The binder covered a mostly helical surface on a BTB/POZ domain-containing protein from Eurotiomycetidae fungi, where aromatic and aliphatic side chains lay beside several positive charges. All structures and binding effects described here are predictions, however plausible, and none was measured.

Target sequence: MVRFMYEADYDGSGSNRGRISPMLFNARVYEVAEKYSILHLKERAKTKFKDAVRTCWDMDDFSPAIKEVYTNTPSIDRGLRDIISQTAFQNIESLLRKDDFQSVLVEYPGFSADVVRLQANSSHPPPANPQRTRCNNCGYNIY

Starting binder, a 74-residue minibinder: MSEILEKLSPEARTLLETARQKFSENVKNMSPEELDEAIDALREAYEIASELGESPEEAHELWLEVVEEVFKAQ

Modelled complex:
């Protein structure tokens, strides 16, 4: 039928009217697969969502994807939420410079709580560096 | 409902009908390729819904009608 749509020199800058963001689309496939209990489809959509988020987290459709996931999946369903919150955590400094991302942090407390838990856990474990006030890299402190 | 279904390419329409039958039979071992084909056909349906809808929200609602028709058939 068609080769992979993504190999066919598709415009990846985000569609306005004619095409849906891959992040949004795969989230929506995940949601309907859950609604109709089609587990294989749900897992495949999750994989495609993860791939889209990994490649496109810095695009304008990332904040809409957060809104979609945290509105339309329950908090006990960790599939999409863990993917998108972990990606946001990994890129938090870049994302905080974006006004739309800051708005999502305010408006979606479930997302903000997930990111905060990830941040707290990452500052928790290295007991090998008790002098937190001074970086081992001599001034790699950005406070 | 069917305006979107009628506007699909013949290949996408066939893939959605195949997926509908497999989902209704509760087939648990669909291959990743079969799942990708179903997802691609649903994406084409979404693109047509986006052309027909006056807003992204309306496009999504139109698409959900197609999804319900495909999955509710059991």
């Amino acid at each position: 039928m068609v080769r992979f749509m993504y190999e066919a020199d598709y415009d990846g800058s985000g569609s306005n009217r004619g095409r849906i963001s891959p992040m949004l689309f795969n989230a929506r496939v995940y949601e309907v697969a859950e609604k109709y209990s089609i587990l294989h489809l749900k897992e495949r959509a999750k994989t495609k969502f993860k791939d889209a988020v990994r490649t496109c987290w810095d695009m304008d459709d990332f904040s809409p994807a957060i809104k979609e996931v945290y509105t339309n999946t329950p908090s006990i369903d960790r599939g999409l939420r863990d993917i998108i919150s972990q990606t946001a955590f990994q890129n938090i400094e870049s994302l905080l410079r974006k006004d739309d991302f800051q708005s999502v942090l305010v408006e979606y407390p479930g997302f903000s709580a997930d990111v905060v838990r990830l941040q707290a856990n990452s500052s928790h474990p290295p007991p090998a560096n008790p002098q937190r006030t001074r970086c081992n890299n001599c001034g790699y402190n950005i406070y | 409902m069917s305006e979107i279904l009628e506007k699909l390419s013949p290949e996408a329409r066939t893939l959605l009908e195949t997926a509908r039958q497999k989902f209704s039979e509760n087939v648990k071992n669909m291959s990743p390729e079969e799942l990708d084909e179903a997802i691609d056909a649903l994406r084409e349906a979404y693109e047509i819904a986006s052309e027909l809808g006056e807003s992204p929200e309306e496009a999504h609602e139109l698409w959900l009608e197609v999804v319900e028709e495909v999955f509710k058939a059991q």

The target's Phe25, Val29, Val32, Tyr36, Ile38 and Leu41 formed a hydrophobic patch, with Arg19, Arg28, Arg44 and Lys48 around it. The binder met this surface mainly with helices 3 and 4. Each variant was built on the incumbent, the best design so far, and compared with it.

The first variant changed arginine 43 to tyrosine, glycine 53 to alanine and glutamate 68 to lysine. Computed binding stayed about level. In binder helix 3, Tyr43 kept the arginine's packing against the target's Phe25 and added packing and a backbone hydrogen bond with the target's Ile20. The other two positions made little or no contact. The binder's Lys28 lost its backbone hydrogen bond to the target's His40, perhaps offsetting the additions, and the starting design remained the incumbent.

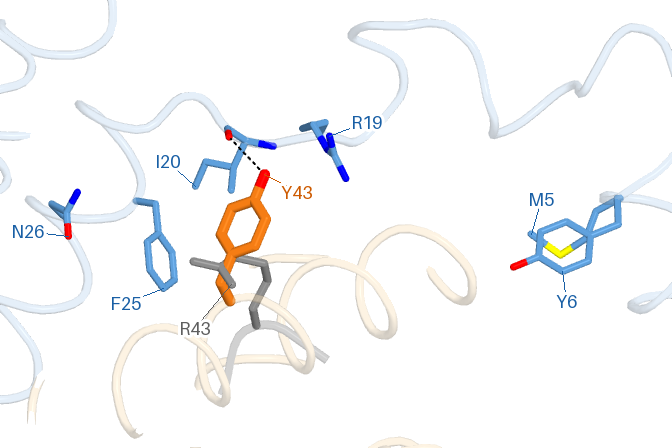
Arginine 43 to tyrosine near the target's Ile20 and Phe25, with the old side chain gray, the new one orange and target residues blue. These views use one predicted model apiece and draw its polar contacts as dashes; the discussion ignores those that don't recur across predictions.

Changing proline 32 to glutamate and lysine 72 to alanine made no appreciable predicted difference. In helix 3, the proline had only grazed the target's Arg44, whereas the glutamate packed against it and formed a salt bridge. Binder Ala72 settled against the target's Tyr36, but the hydrogen bond to the target's His40 was again lost. Neither change was kept.

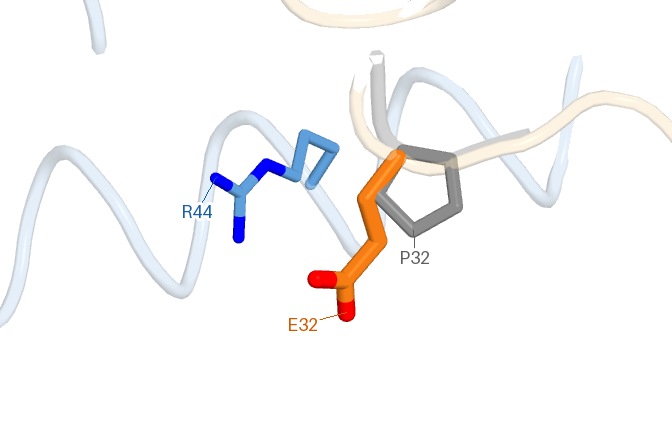
Proline 32 to glutamate beside the target's Arg44.

Glutamate 11 to tyrosine, leucine 42 to histidine and tryptophan 63 to tyrosine together gave a large predicted loss, and no reliable binding pose emerged. In helix 4, the binder's Trp63 had spanned the target's Phe25, Arg28, Val29 and Val32, an area a single ring might cover poorly. Histidine also put a polar group where binder Leu42 had brushed the target's Phe25. Either could have mattered, while binder position 11 had lain outside the interface.

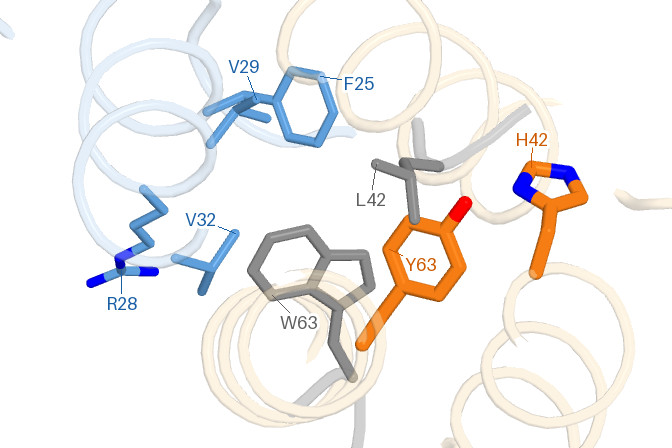
Tryptophan 63 to tyrosine and leucine 42 to histidine, overlaid on the incumbent's pose near the target's Phe25, Arg28, Val29 and Val32.

With leucine 35 to valine, tyrosine 46 to methionine and glutamate 68 to leucine, the modelled interaction became much weaker. The binder could not be placed with confidence. Its Leu35 had rested on the target's His40, Leu41 and Arg44, while its Glu68 was peripheral. Its Tyr46, in helix 3, had packed against the target's Ile20, Phe25 and Arg28 and hydrogen-bonded to that arginine. Methionine has neither ring nor hydroxyl, making it a plausible, though unisolated, cause.

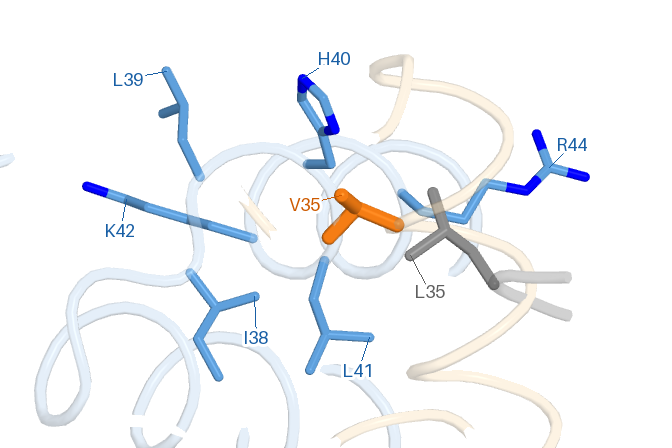
Leucine 35 to valine, overlaid on the incumbent's pose near the target's His40, Leu41 and Arg44.

Arginine 43 to aspartate with lysine 72 to alanine was computed to be strongly unfavorable, leaving the pose uncertain. The alanine had been tolerated earlier, so suspicion fell on the aspartate. Arginine and tyrosine could both lay a long or flat side chain against the target's Phe25, whereas a short carboxylate probably suited that ring badly.

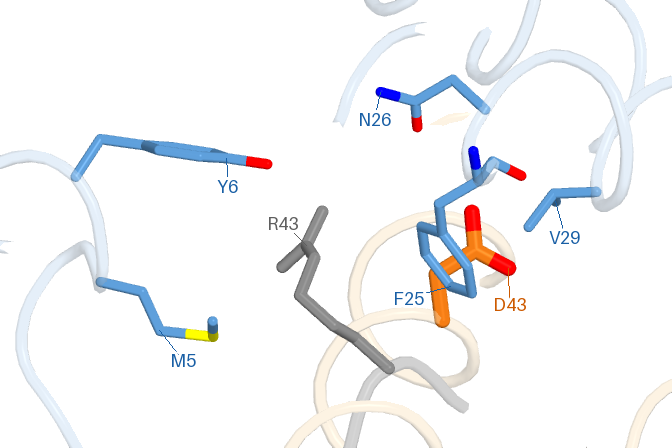
Arginine 43 to aspartate, overlaid on the incumbent's pose near the target's Phe25 and Asn26.

The next variant changed glutamine 21 to arginine, proline 32 to glutamate and phenylalanine 71 to methionine. Computed binding went up, and this became the incumbent. Binder Glu32 again paired with the target's Arg44. In helix 4, Met71 touched the same target residues as the phenylalanine had: Val32, Tyr36, Ile38 and Leu41. Its flexible chain may have fitted them more comfortably. Binder Arg21 made no lasting contact, and since the glutamate had already appeared without benefit, no single change could be credited.

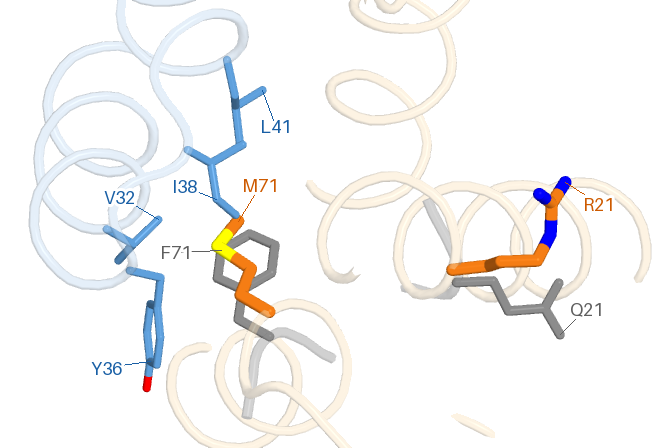
Phenylalanine 71 to methionine and glutamine 21 to arginine, shown with the target's Val32, Tyr36, Ile38 and Leu41.

Alanine 38 to leucine and lysine 72 to alanine brought a predicted gain, and both were carried into a new incumbent. From helix 3, the leucine reached the target's Leu41, which the alanine had not. Binder Ala72, like the lysine, only skimmed the target's Tyr36. Elsewhere, binder Asn29 gained packing on the target's His40, while binder Phe23 and Ile39 lost touch with the target's Leu41 and Phe25, respectively. The benefit may have come from this overall resettling.

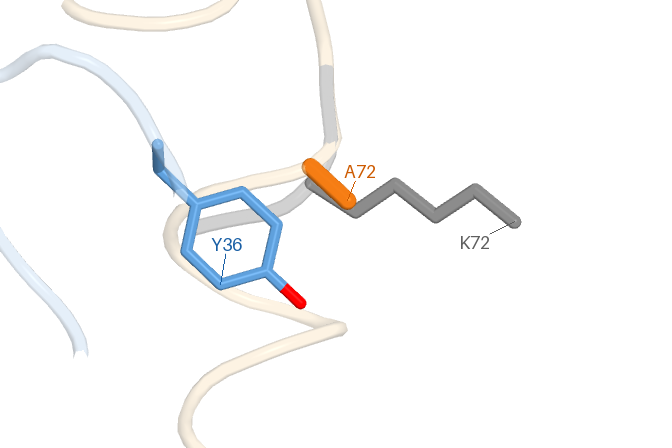
Lysine 72 to alanine beside the target's Tyr36.

Computed binding fell sharply with glutamate 11 to alanine, phenylalanine 23 to tyrosine and glutamine 74 to glutamate. In helix 2, Tyr23 still packed on the target's Ile38, and the other two positions stayed clear of the target. Binder Met71 lost the target's Val32, while binder Ile39 and Leu42 gained its Phe25. A hydroxyl near the hydrophobic patch may have been costly, but the contacts did not explain so large a drop.

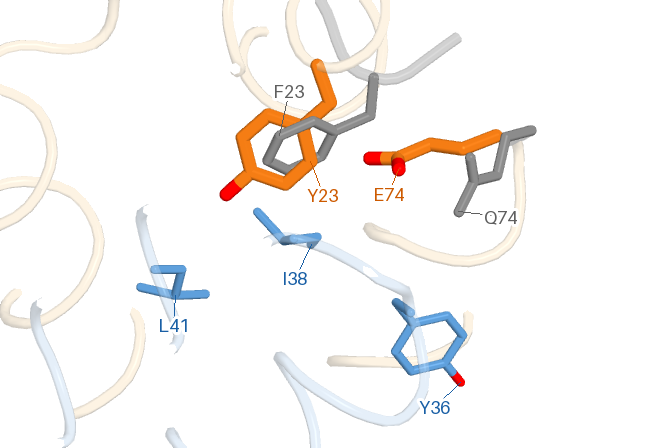
Phenylalanine 23 to tyrosine and glutamine 74 to glutamate, shown with the target's Tyr36, Ile38 and Leu41.

Phenylalanine 23 to leucine, asparagine 29 to leucine and glutamate 47 to glutamine were computed to be unfavorable. Binder Leu23 kept contact with the target's Ile38, but Leu29, in a binder loop, scarcely reached the target's His40. In helix 3, neutral Gln47 gave up a salt bridge to the target's Arg19, and the bridge from binder Glu32 to target Arg44 also disappeared. These losses together may have outweighed some new packing on the target's Phe25 and Arg28.

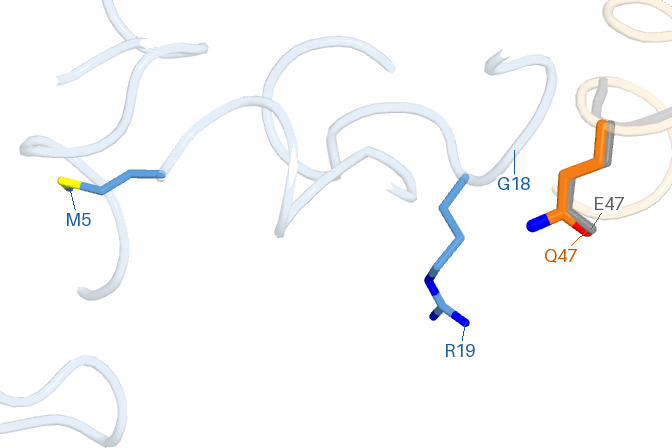
Glutamate 47 to glutamine near the target's Gly18 and Arg19.

Leucine 38 to isoleucine with aspartate 40 to asparagine left the modelled interaction essentially unchanged, and the incumbent stood. The isoleucine no longer reached the target's Leu41, the asparagine lost a faint contact with its Arg3, and binder Asn29 came off its His40. Those contacts therefore seemed dispensable, including the one that binder Leu38 had introduced.

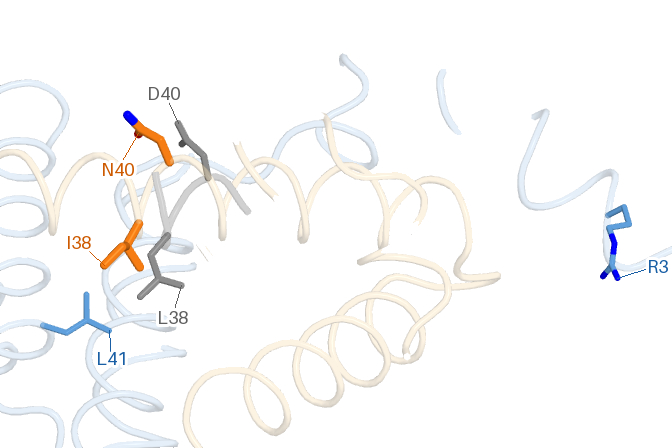
Leucine 38 to isoleucine and aspartate 40 to asparagine, with the target's Arg3 and Leu41.

Aspartate 36 to asparagine, leucine 42 to lysine and glutamate 47 to alanine produced a large predicted loss, with no dependable pose. Binder Asp36 had formed salt bridges with the target's Arg44 and Lys48, and binder Glu47 with its Arg19. Removing both acids and adding a lysine made helix 3 more positive, probably a poor match for this basic rim. The lysine also replaced a hydrophobic residue near the target's Phe25.

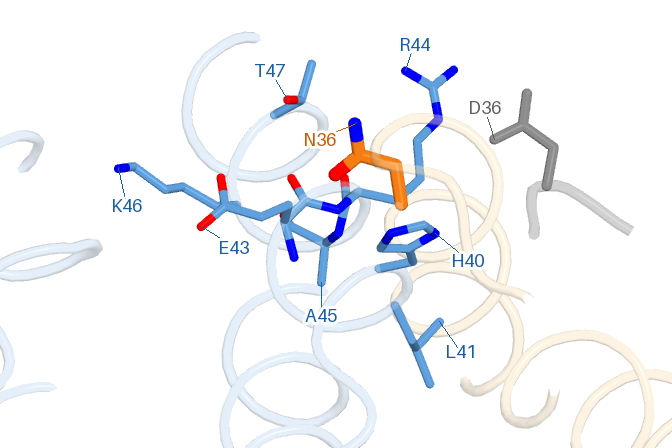
Aspartate 36 to asparagine, overlaid on the incumbent's pose near the target's Leu41 and Arg44.

After glutamate 11 to phenylalanine, leucine 35 to serine and glutamate 68 to methionine, computed binding held steady, so none was adopted. Of the leucine's three target partners, serine retained only Arg44. Binder Met30 picked up the target's His40 and binder Ile39 its Phe25, possibly compensating. The other two changes made little or no contact. Binder position 35 thus seemed able to accept a small side chain.

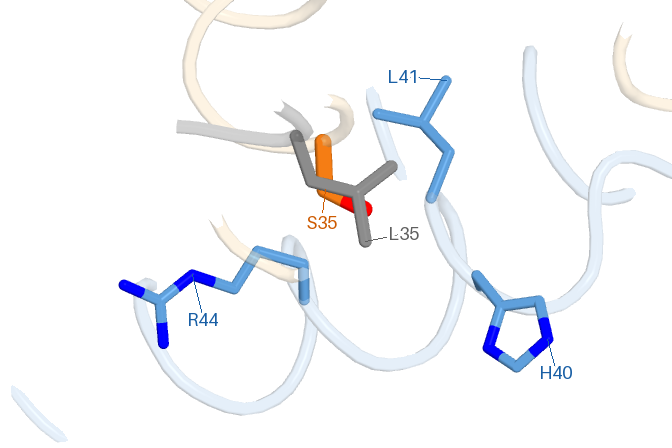
Leucine 35 to serine near the target's His40, Leu41 and Arg44.

Tyrosine 46 to serine and histidine 60 to tyrosine made the modelled interaction far weaker. Serine still touched the target's Ile20 but lost the packing on its Phe25 and the hydrogen bond to its Arg28. From helix 4, Tyr60 reached that phenylalanine and hydrogen-bonded to the arginine's backbone. The binder shifted, however, trading its Glu32 salt bridge with target Arg44 for one from its Asp40 to target Lys48. A ring at binder position 60 apparently could not stand in for Tyr46, and may itself have displaced the binder.

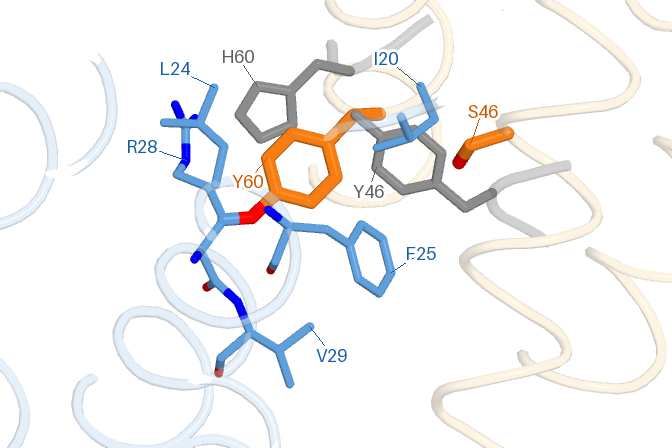
Histidine 60 to tyrosine and tyrosine 46 to serine, with the target's Ile20, Phe25 and Arg28.

Glutamate 11 to aspartate with alanine 72 to phenylalanine was computed to be highly unfavorable. Binder position 11 remained out of contact. Phe72, in the binder's terminal loop, packed on the target's Tyr36 and Ile38. Meanwhile, binder Trp63 lost the target's Phe25 and Val32, and binder Val67 also lost that valine. The added ring may have levered helix 4 away, a cost that new helix 3 packing on the target's Phe25 and Val29 did not seem to repay.

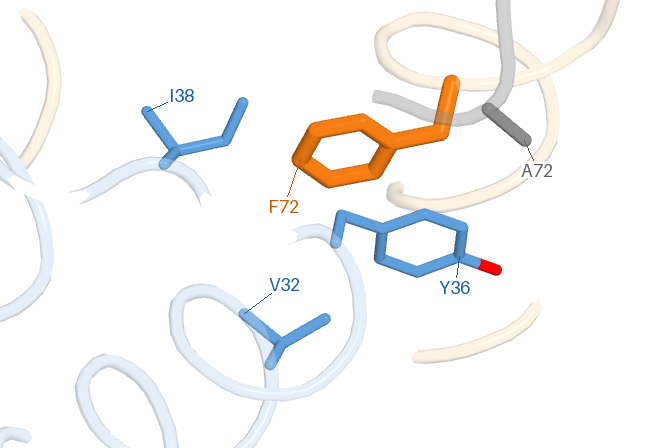
Alanine 72 to phenylalanine near the target's Val32, Tyr36 and Ile38.

Lysine 28 to tyrosine, glutamate 47 to histidine and glutamine 74 to aspartate gave neither a predicted gain nor a loss, and the incumbent was retained. Tyr28, in a binder loop, turned glancing contacts into packing on the target's Ile38, while binder Asp74 made none. Histidine gave up the salt bridge to the target's Arg19, suggesting that this bridge alone was expendable or that the new packing balanced it.

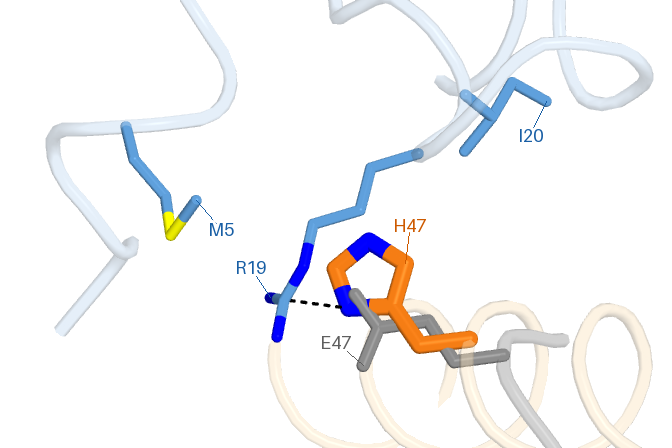
Glutamate 47 to histidine near the target's Arg19 and Ile20.

With asparagine 29 to leucine, isoleucine 39 to tyrosine and valine 67 to methionine, computed binding went down steeply. Binder Leu29 still packed on the target's His40. In helix 3, Tyr39 kept the isoleucine's contacts with the target's Leu41, Arg44 and Lys48, added its Phe25 and Val29, and hydrogen-bonded to its Asn26. Yet the pose moved, binder Met67 lost the target's Tyr36, and the salt bridge from binder Asp36 to target Lys48 broke. The larger side chains probably overfilled the center of the interface.

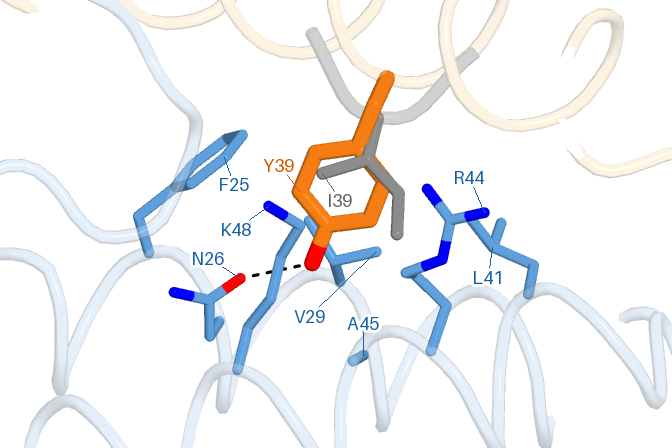
Isoleucine 39 to tyrosine among the target's Phe25, Asn26, Val29, Leu41, Arg44 and Lys48.

The best design overall combined glutamine 21 to arginine, proline 32 to glutamate, alanine 38 to leucine, phenylalanine 71 to methionine and lysine 72 to alanine. Its predicted binding was stronger than that of the start, with a confidently modelled interface.

Final binder: MSEILEKLSPEARTLLETARRKFSENVKNMSEEELDELIDALREAYEIASELGESPEEAHELWLEVVEEVMAAQ

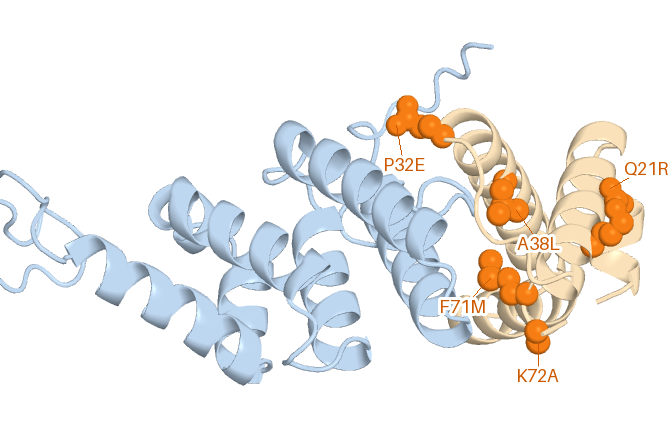
The final complex, with the target pale blue, the binder pale orange and side chains that differ from the start as orange spheres.

The predictions favored a binder that covered the target's hydrophobic patch without crowding it, although changes were always tested in groups. Around the target's Phe25 and Arg28, they favored Trp63, Tyr46 and a long or aromatic side chain at binder position 43. Moderately sized hydrophobic residues suited the rest: binder Ile39 against target Leu41, binder Val67 and Met71 against target Val32 and Tyr36, and binder Phe23 against target Ile38. Acids at binder positions 32 and 36 complemented the target's Arg44 and Lys48, while positions 35, 38 and 47 had some latitude.

The modelled results argued against aspartate at binder position 43, polar or charged residues at 42, removing the rings at 46 or shrinking those at 63, and stripping several acids from helix 3. They also disfavored bulky aromatics at binder positions 39, 60 and 72, where added contacts came with the loss of established ones.